User: What surface does this antibody Fv cover on its target, an HTH cro/C1-type domain-containing protein from Bacillota?

Target: MSTVDKIKDLCISKDITPTELERILGFGKGVIRNWDKVSPTSDKLKRVADYFNVTTDYLLGRSDQSKIVYDEELTEDEKTAVKAFLDTFRKMKKSK

Starting Fv: VH: QVQLVQSGAELKKPGSSVKVSCKASGYTSSVRVINWVKQAPGQGLEWIGRIFLRSGRTHYNQDFKDKATLTVDKSTNTAYMELSSLRSEDTAVYYCARLFLQSLFDWGQGTLVTVSS VL: DIQMTQSPSTLSASVGDRVTITCKASENIMMFLSWYQQKPGKAPKLLIYGAIFLQTGVPSRFSGSGSGTDFTLTISSLQPDDFATYYCGQMDNYLVTFGQGTKVEVK

Predicted structure:
């Protein structure tokens, strides 16, 4: 799974888009989407990791931890729905 | 459980404005984005826009950007939609709905706005 | 902008029938499609999210299928409570668009 794909998954779990994440973090439009082609700066990558409470190693694929951060603000039913939704989305990407 | 309760029906004259409220209650910590939807009599659903409750950021359907203004009172978890310069074609039921997993999971009961001379 | 085309616009059916409603998107929206049920004088109710996931409290006779551009809502055995209007909606970008609706009425 690419760094951009992991960030898209994390955005879904927070009910935001990658474009909204870019605005939240003060990035230029489309900056995160271009990270499959142009490596992010360490500062920008760290800010994304901090926002989602994950490690930069996870975002870069240096960790095998499949860490989807379940938002503590969600109900248990909502956490279950997020998990099922993300699992299906990942399978859809893998079939390509 | 999340419940969205909207303000009551409004009867308005052309040229006036109206402000509809949508208050979230129940388990509201996961209510982050409220969308607004118009349904004119006998018609389908038309998206107006959305508001992010924590930041106040808005996105509008281009067709409504000069008609609708979305605001939020974060302290009461209440979203507002104001419709300006009312005309007869603004007569509709207006719904608020909570965004979750790219879908509208919880809907308010609707607010009928009637514009008549 | 993404256009959502439902068919049929109106469907006459009897209790016990298998009902199929289709929704076609003008662009690939992956799995970001939802289905809603609306009865007269009531708010829409979410039935299916993510094209295939059944919302809590929705009867198992409802199912969703499809991905990309072609999506289907199926009612395996129509019940009296299922006579209503059905809408698909998409949110693959920051814009939201709905299909024009499908009215399922008594034959």
């Amino acid at each position: 799974m690419s760094t951009v794909d992991k960030i898209k998954d994390l955005c879904i779990s927070k009910d935001i888009t990658p474009t909204e994440l870019e605005r939240i973090l003060g990035f230029g439009k489309g900056v995160i989407r271009n990270w499959d082609k142009v490596s992010p700066t360490s500062d920008k990558l760290k800010r994304v990791a901090d926002y989602f409470n994950v490690t930069t190693d996870y975002l870069l694929g240096r960790s095998d931890q499949s860490k989807i951060v379940y938002d503590e603000e969600l109900t248990e039913d909502e956490k279950t729905a997020v998990k099922a939704f993300l699992d299906t989305f990942r399978k859809m990407k893998k079939s390509k | 459980q999340v419940q969205l309760v909207q303000s009551g029906a409004e009867l308005k004259k052309p040229g006036s404005s109206v402000k509809v409220s949508c208050k979230a209650s129940g388990y509201t910590s996961s209510v982050r984005v409220i969308n607004w939807v118009k349904q004119a009599p006998g018609q389908g659903l038309e998206w107006i826009g959305r508001i992010f409750l924590r930041s106040g950021r808005t996105h509008y359907n281009q067709d409504f950007k000069d008609k609708a203004t979305l605001t939020v009172d974060k302290s009461t978890n209440t979203a507002y939609m104001e419709l300006s310069s009312l005309r007869s074609e603004d007569t509709a039921v207006y719904y608020c709905a909570r965004l979750f997993l790219q879908s509208l999971f919880d809907w308010g009961q609707g607010t009928l706005v009637t514009v008549s001379s | 902008d993404i256009q959502m085309t439902q068919s049929p616009s109106t469907l006459s059916a009897s209790v016990g029938d298998r009902v199929t409603i289709t929704c076609k998107a003008s662009e690939n929206i992956m799995m970001f499609l939802s289905w809603y049920q609306q009865k007269p004088g009531k708010a829409p109710k979410l039935l299916i999210y993510g094209a295939i996931f059944l919302q809590t409290g929705v009867p198992s006779r409802f199912s969703g299928s499809g991905s990309g551009t072609d999506f289907t809502l199926t009612i395996s055995s129509l019940q009296p409570d299922d006579f209503a209007t059905y809408y698909c909606g998409q949110m693959d970008n920051y814009l939201v668009t709905f299909g024009q609706g499908t009215k399922v009425e008594v034959k």

Model: The modelled site spans polar helices and loops near the N-terminus, an acidic stretch further along, and a C-terminal helix with a hydrophobic face. All structures and binding changes here are computer predictions, not laboratory measurements. Antibody residues carry H: or L: and are numbered sequentially along each chain; target residues have no prefix.

User: What does H:R57Y do in the first round?

Model: The starting Fv has no reliable placement, so this CDR-H2 arginine's contacts are unknown. The variant ranks better and becomes the current lead. H:Y57 rests against R23, probably a more welcome neighbour than another positive charge.

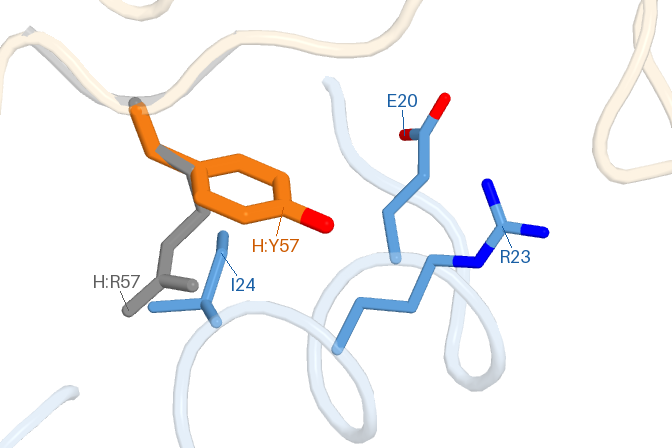
H:R57Y near E20, R23 and I24, with the old binder overlaid on the new pose (old side chain gray, new orange, target blue). Each close-up shows one of several predicted models, with close polar atoms joined by dashes; some don't hold up in repeat predictions, and the text doesn't count them.

User: What about H:S29A, H:F52S, H:R98Y and L:Y94I together?

Model: H:S29 hydrogen-bonds to the E73 backbone, H:F52 touches I16 and E20, H:R98 forms a salt bridge with E78, and L:Y94 meets T19. Computed binding goes down sharply, so the lead stays. The Fv can no longer be placed reliably. Losing a charge pair and two aromatic contacts could explain that, though no single substitution can be blamed.

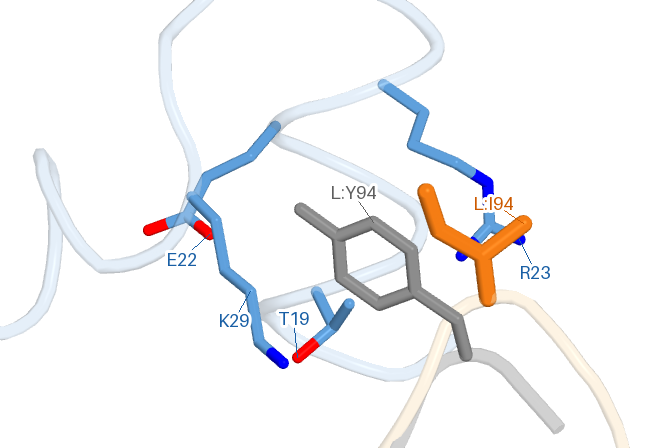
L:Y94I beside T19, E22, R23 and K29.

User: And L:M31I alone?

Model: This CDR-L1 methionine lies against F85, T88, F89 and M92 on the hydrophobic face. The variant ranks worse and is dropped. Isoleucine keeps all but T88, perhaps because its branched side chain has less reach.

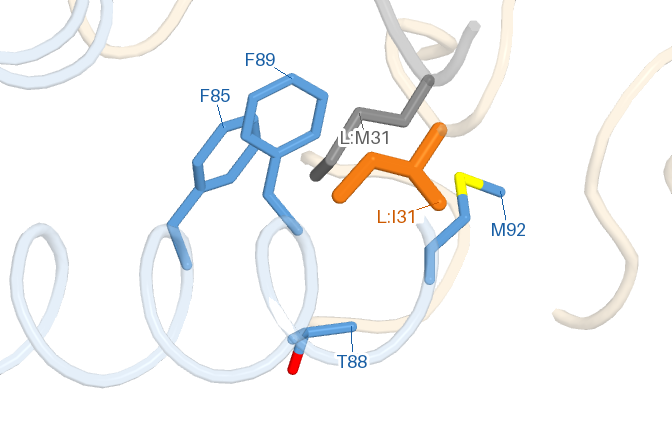
L:M31I among F85, T88, F89 and M92.

User: What if L:M31I comes with H:S55D, H:L99Q and L:F53L?

Model: L:M31 starts as before, H:S55 has no stable partner, H:L99 touches D15, and L:F53 covers A84, F85 and T88. The set is expected to enhance affinity, and all four carry forward.

H:D55 forms a salt bridge with R23, H:Q99 only grazes D15, and L:L53 gives up T88, which L:I31 and L:I52 both reach here. Elsewhere, L:F32 gains I12 and H:Q102 gains T17, while salt bridges to E73 disappear. The new charge pair may help, but its share is not isolated.

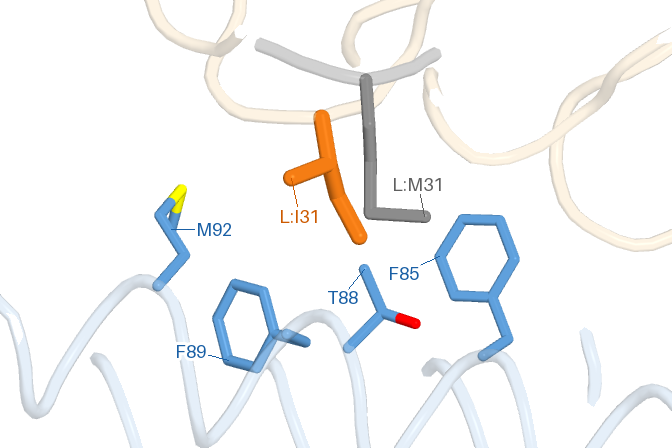
L:M31I with F85, T88, F89 and M92.

User: How do H:S29H, H:R32I and H:L101F fare?

Model: H:S29 bonds to the E73 backbone and H:R32 pairs with D15. In CDR-H3, H:L101 holds D15 through its backbone and nestles against A81, V82 and F85. The variant ranks far worse and is discarded. No dependable pose emerges; phenylalanine may crowd the leucine's niche just as D15 loses its charged partner.

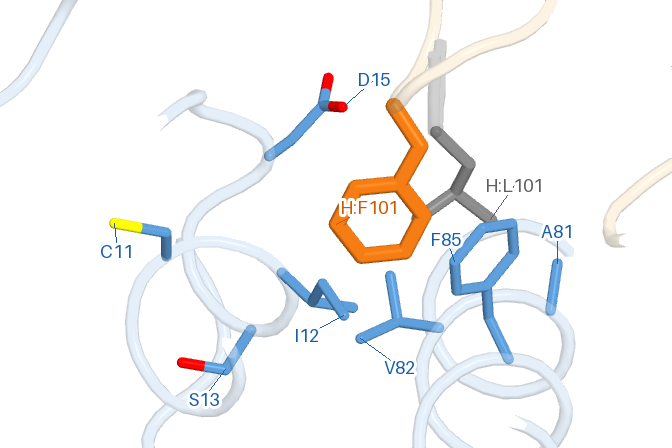
H:L101F near I12, D15, A81, V82 and F85, with the variant overlaid on the earlier pose.

User: What happens with L:M30D, L:L53F and L:N93D?

Model: L:M30 touches M92, L:L53 meets A84 and F85, and L:N93 in CDR-L3 hydrogen-bonds to T19. Computed binding goes up, making this the current lead. L:D30 bridges K8 and K93 while contacting F89 and M92, L:F53 regains T88, and L:D93 adds a hydrogen bond to T17. The aspartates plausibly suit the lysines and hydroxyls bordering the hydrophobic face, although their effects cannot be separated.

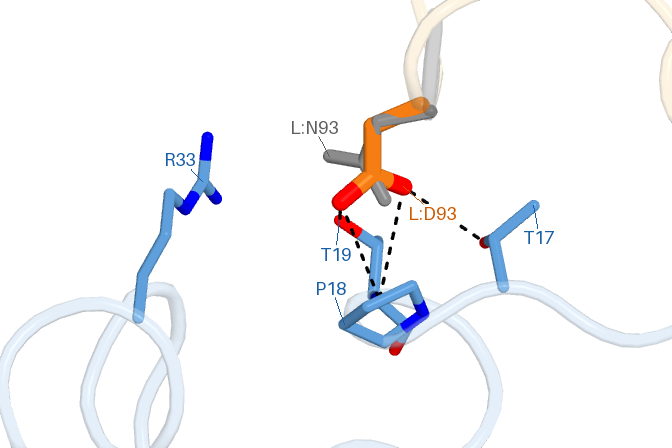
L:N93D beside T17, P18, T19 and R33.

User: What does H:S30F do?

Model: This CDR-H1 serine hydrogen-bonds to E78. Computed binding is about the same, and the lead stands. Phenylalanine leans on E73 instead, possibly trading one modest contact for another.

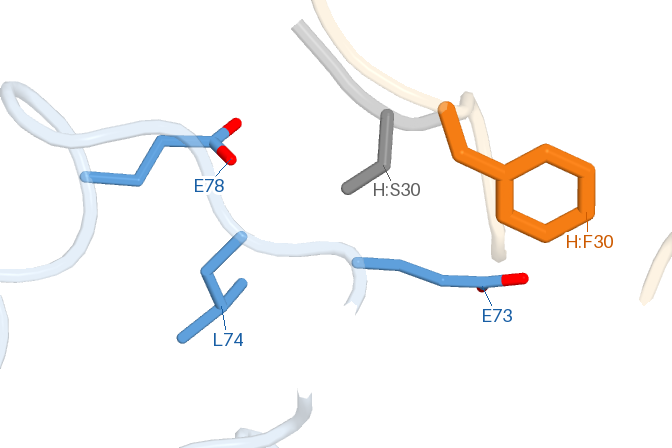
H:S30F near E73, L74 and E78.

User: And H:Y57H?

Model: The tyrosine lies against R23. The variant ranks about level, so tyrosine stays. Histidine makes the same contact, suggesting that either ring serves.

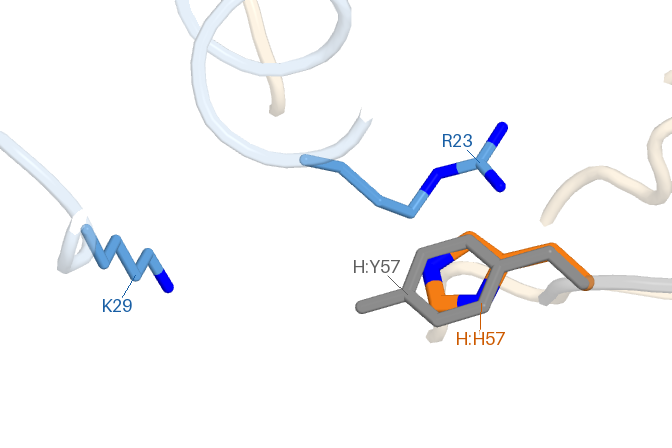
H:Y57H beside R23 and K29.

User: How about L:F32Y?

Model: This CDR-L1 phenylalanine sits among I12, F85 and F89. The substitution is expected to reduce affinity and is not kept. Tyrosine retains only F85, and L:D30 also loses F89. The added hydroxyl is probably hard to accommodate in such nonpolar surroundings.

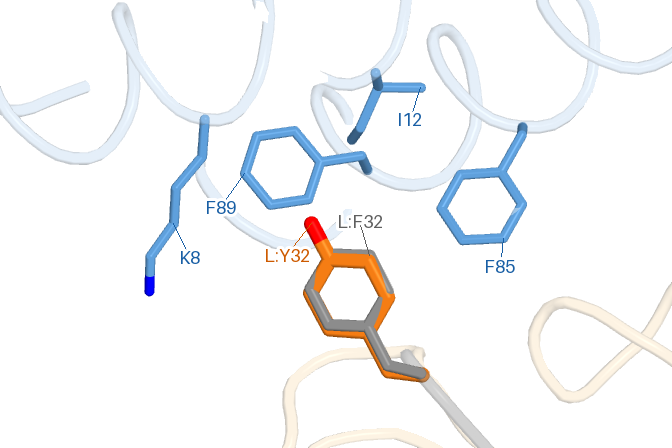
L:F32Y with K8, I12, F85 and F89.

User: What comes of H:Y57D, H:L101V and L:D30E?

Model: H:Y57 touches R23, H:L101 meets A81, V82 and F85, and L:D30 pairs with K8 and K93 beside F89 and M92. Computed binding goes down steeply, leaving the lead unchanged. H:D57 gains a salt bridge to R23 and L:E30 keeps both lysines, but H:V101 loses A81, L:E30 loses F89, and H:R32 lets go of D15. An extra charge pair apparently cannot offset the poorer fit.

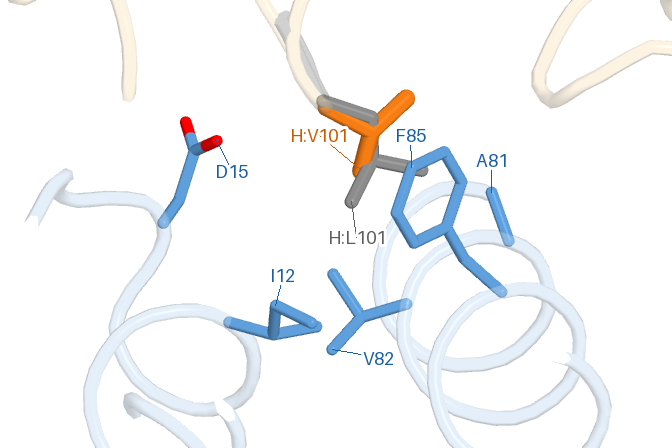
H:L101V among I12, D15, A81, V82 and F85.

User: What does L:F53L do by itself?

Model: This CDR-L2 ring covers A84, F85 and T88. The variant ranks better and becomes the current lead. Leucine keeps A84 and F85, while L:Y49 picks up A81 and H:Y27 bonds to the E73 backbone. The smaller side chain may let the Fv settle differently, which suggests that round six gained despite its phenylalanine.

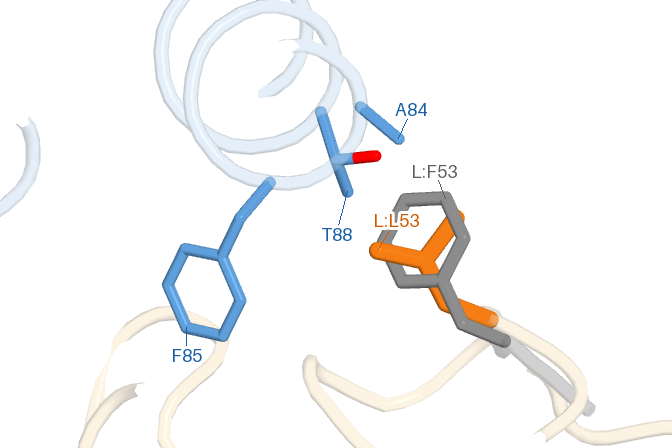
L:F53L beside A84, F85 and T88.

User: And H:S30G?

Model: The serine still bonds to E78. Computed binding hardly moves, and serine is retained. Glycine makes no lasting contact, so that hydrogen bond seems dispensable, as it does with phenylalanine here.

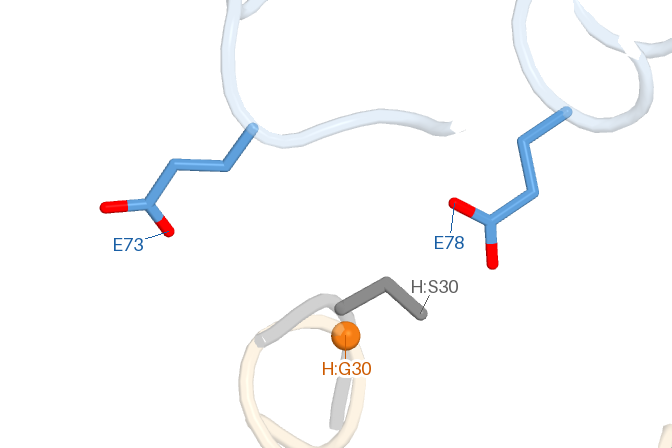
H:S30G near E73 and E78.

User: What about H:S30E, H:D55G, L:F32P and L:D92G?

Model: H:S30 bonds to E78, H:D55 pairs with R23, L:F32 contacts I12, F85 and F89, and L:D92 brushes K8. This set is expected to reduce affinity greatly and is dropped. H:E30 lands near the similarly charged E73, neither glycine holds a partner, proline keeps only F85, and L:D30 loses K8. Repulsion, broken salt bridges and lost packing could all contribute.

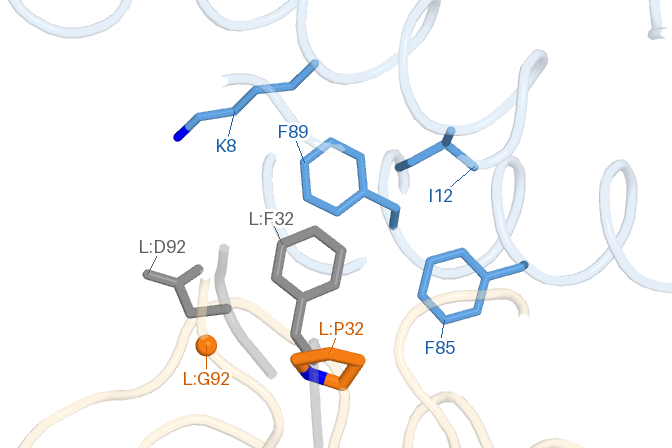
L:F32P and L:D92G with K8, I12, F85 and F89.

User: How do H:Y27R, H:F100R, L:Y49R and L:G50L fare?

Model: H:Y27 engages E73 and T75, H:F100 lies against D15, E78 and V82, framework residue L:Y49 meets A81 and F85, and L:G50 skims F85 and T88. The variant ranks far worse, so the lead holds. With no trustworthy pose, the cause is uncertain. Arginines may replace the aromatic packing poorly, and leucine may not fit where glycine does.

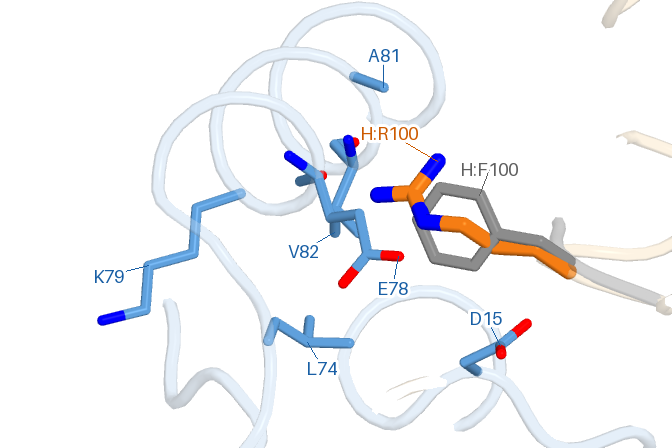
H:F100R near D15, L74, E78, A81 and V82, with the variant overlaid on the earlier pose.

User: What happens with L:D30S, L:Y49R and L:Y94F?

Model: L:D30 bridges K8 and K93 and touches F89 and M92, L:Y49 meets A81 and F85, and L:Y94 rests on K29. Computed binding goes down a long way, and none is kept. Serine loses both salt bridges, arginine retains only A81, and phenylalanine just grazes T19 and K29. Several light-chain contacts weakening at once probably accounts for the drop.

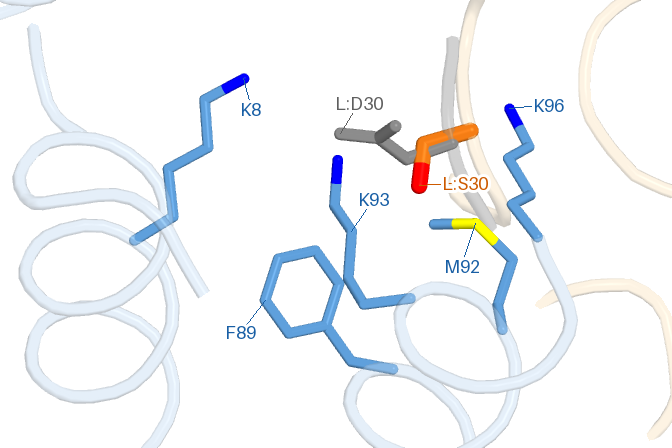
L:D30S with K8, F89, M92, K93 and K96.

User: And H:Q99H?

Model: This CDR-H3 glutamine makes only glancing contact with D15. The variant ranks worse, so glutamine stays. Histidine touches D15 just as lightly, and H:S30 gains L74; these contacts do not explain the decline.

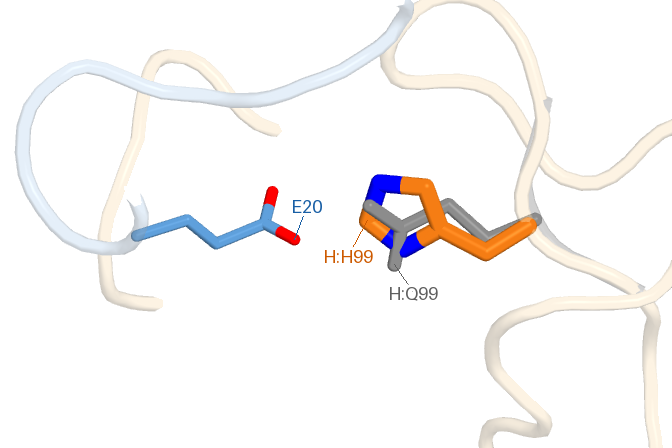
H:Q99H near E20.

User: Which design is best overall?

Model: The lead from round eleven, which ranks far better than the start and has a confidently predicted interface. It carries H:S55D, H:R57Y, H:L99Q, L:M30D, L:M31I and L:N93D.

Final Fv: VH: QVQLVQSGAELKKPGSSVKVSCKASGYTSSVRVINWVKQAPGQGLEWIGRIFLRDGYTHYNQDFKDKATLTVDKSTNTAYMELSSLRSEDTAVYYCARQFLQSLFDWGQGTLVTVSS VL: DIQMTQSPSTLSASVGDRVTITCKASENIDIFLSWYQQKPGKAPKLLIYGAILLQTGVPSRFSGSGSGTDFTLTISSLQPDDFATYYCGQMDDYLVTFGQGTKVEVK

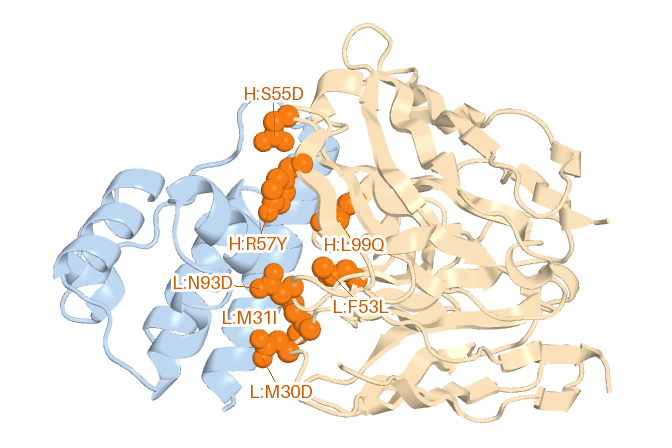
The final complex, with the target pale blue, the binder pale orange and side chains that differ from the start as orange spheres.

User: What does this target want from a binder?

Model: The predictions favor closely fitting nonpolar side chains along the helix face from A81 to M92, supplied by H:F100, H:L101, L:I31, L:F32, L:Y49 and L:L53. Single substitutions support phenylalanine over tyrosine at L:32 and leucine over phenylalanine at L:53. Isoleucine at L:31 is carried only as part of a group, having ranked worse alone.

Around that patch, they favor complementary charges: L:D30 with K8 and K93, H:D55 with R23, H:R32 with D15 and E20, H:R98 with E78, and L:D93 with R33, alongside its hydrogen bonds to T17 and T19. Support for these comes from modelled contacts and grouped substitutions. A ring at H:57 suits R23, glutamine outranks histidine at H:99, and H:30 tolerates both glycine and phenylalanine.

The predictions disfavor combinations that resize H:L101, swap interface aromatics for arginine, strip away salt bridges or put an acid beside E73.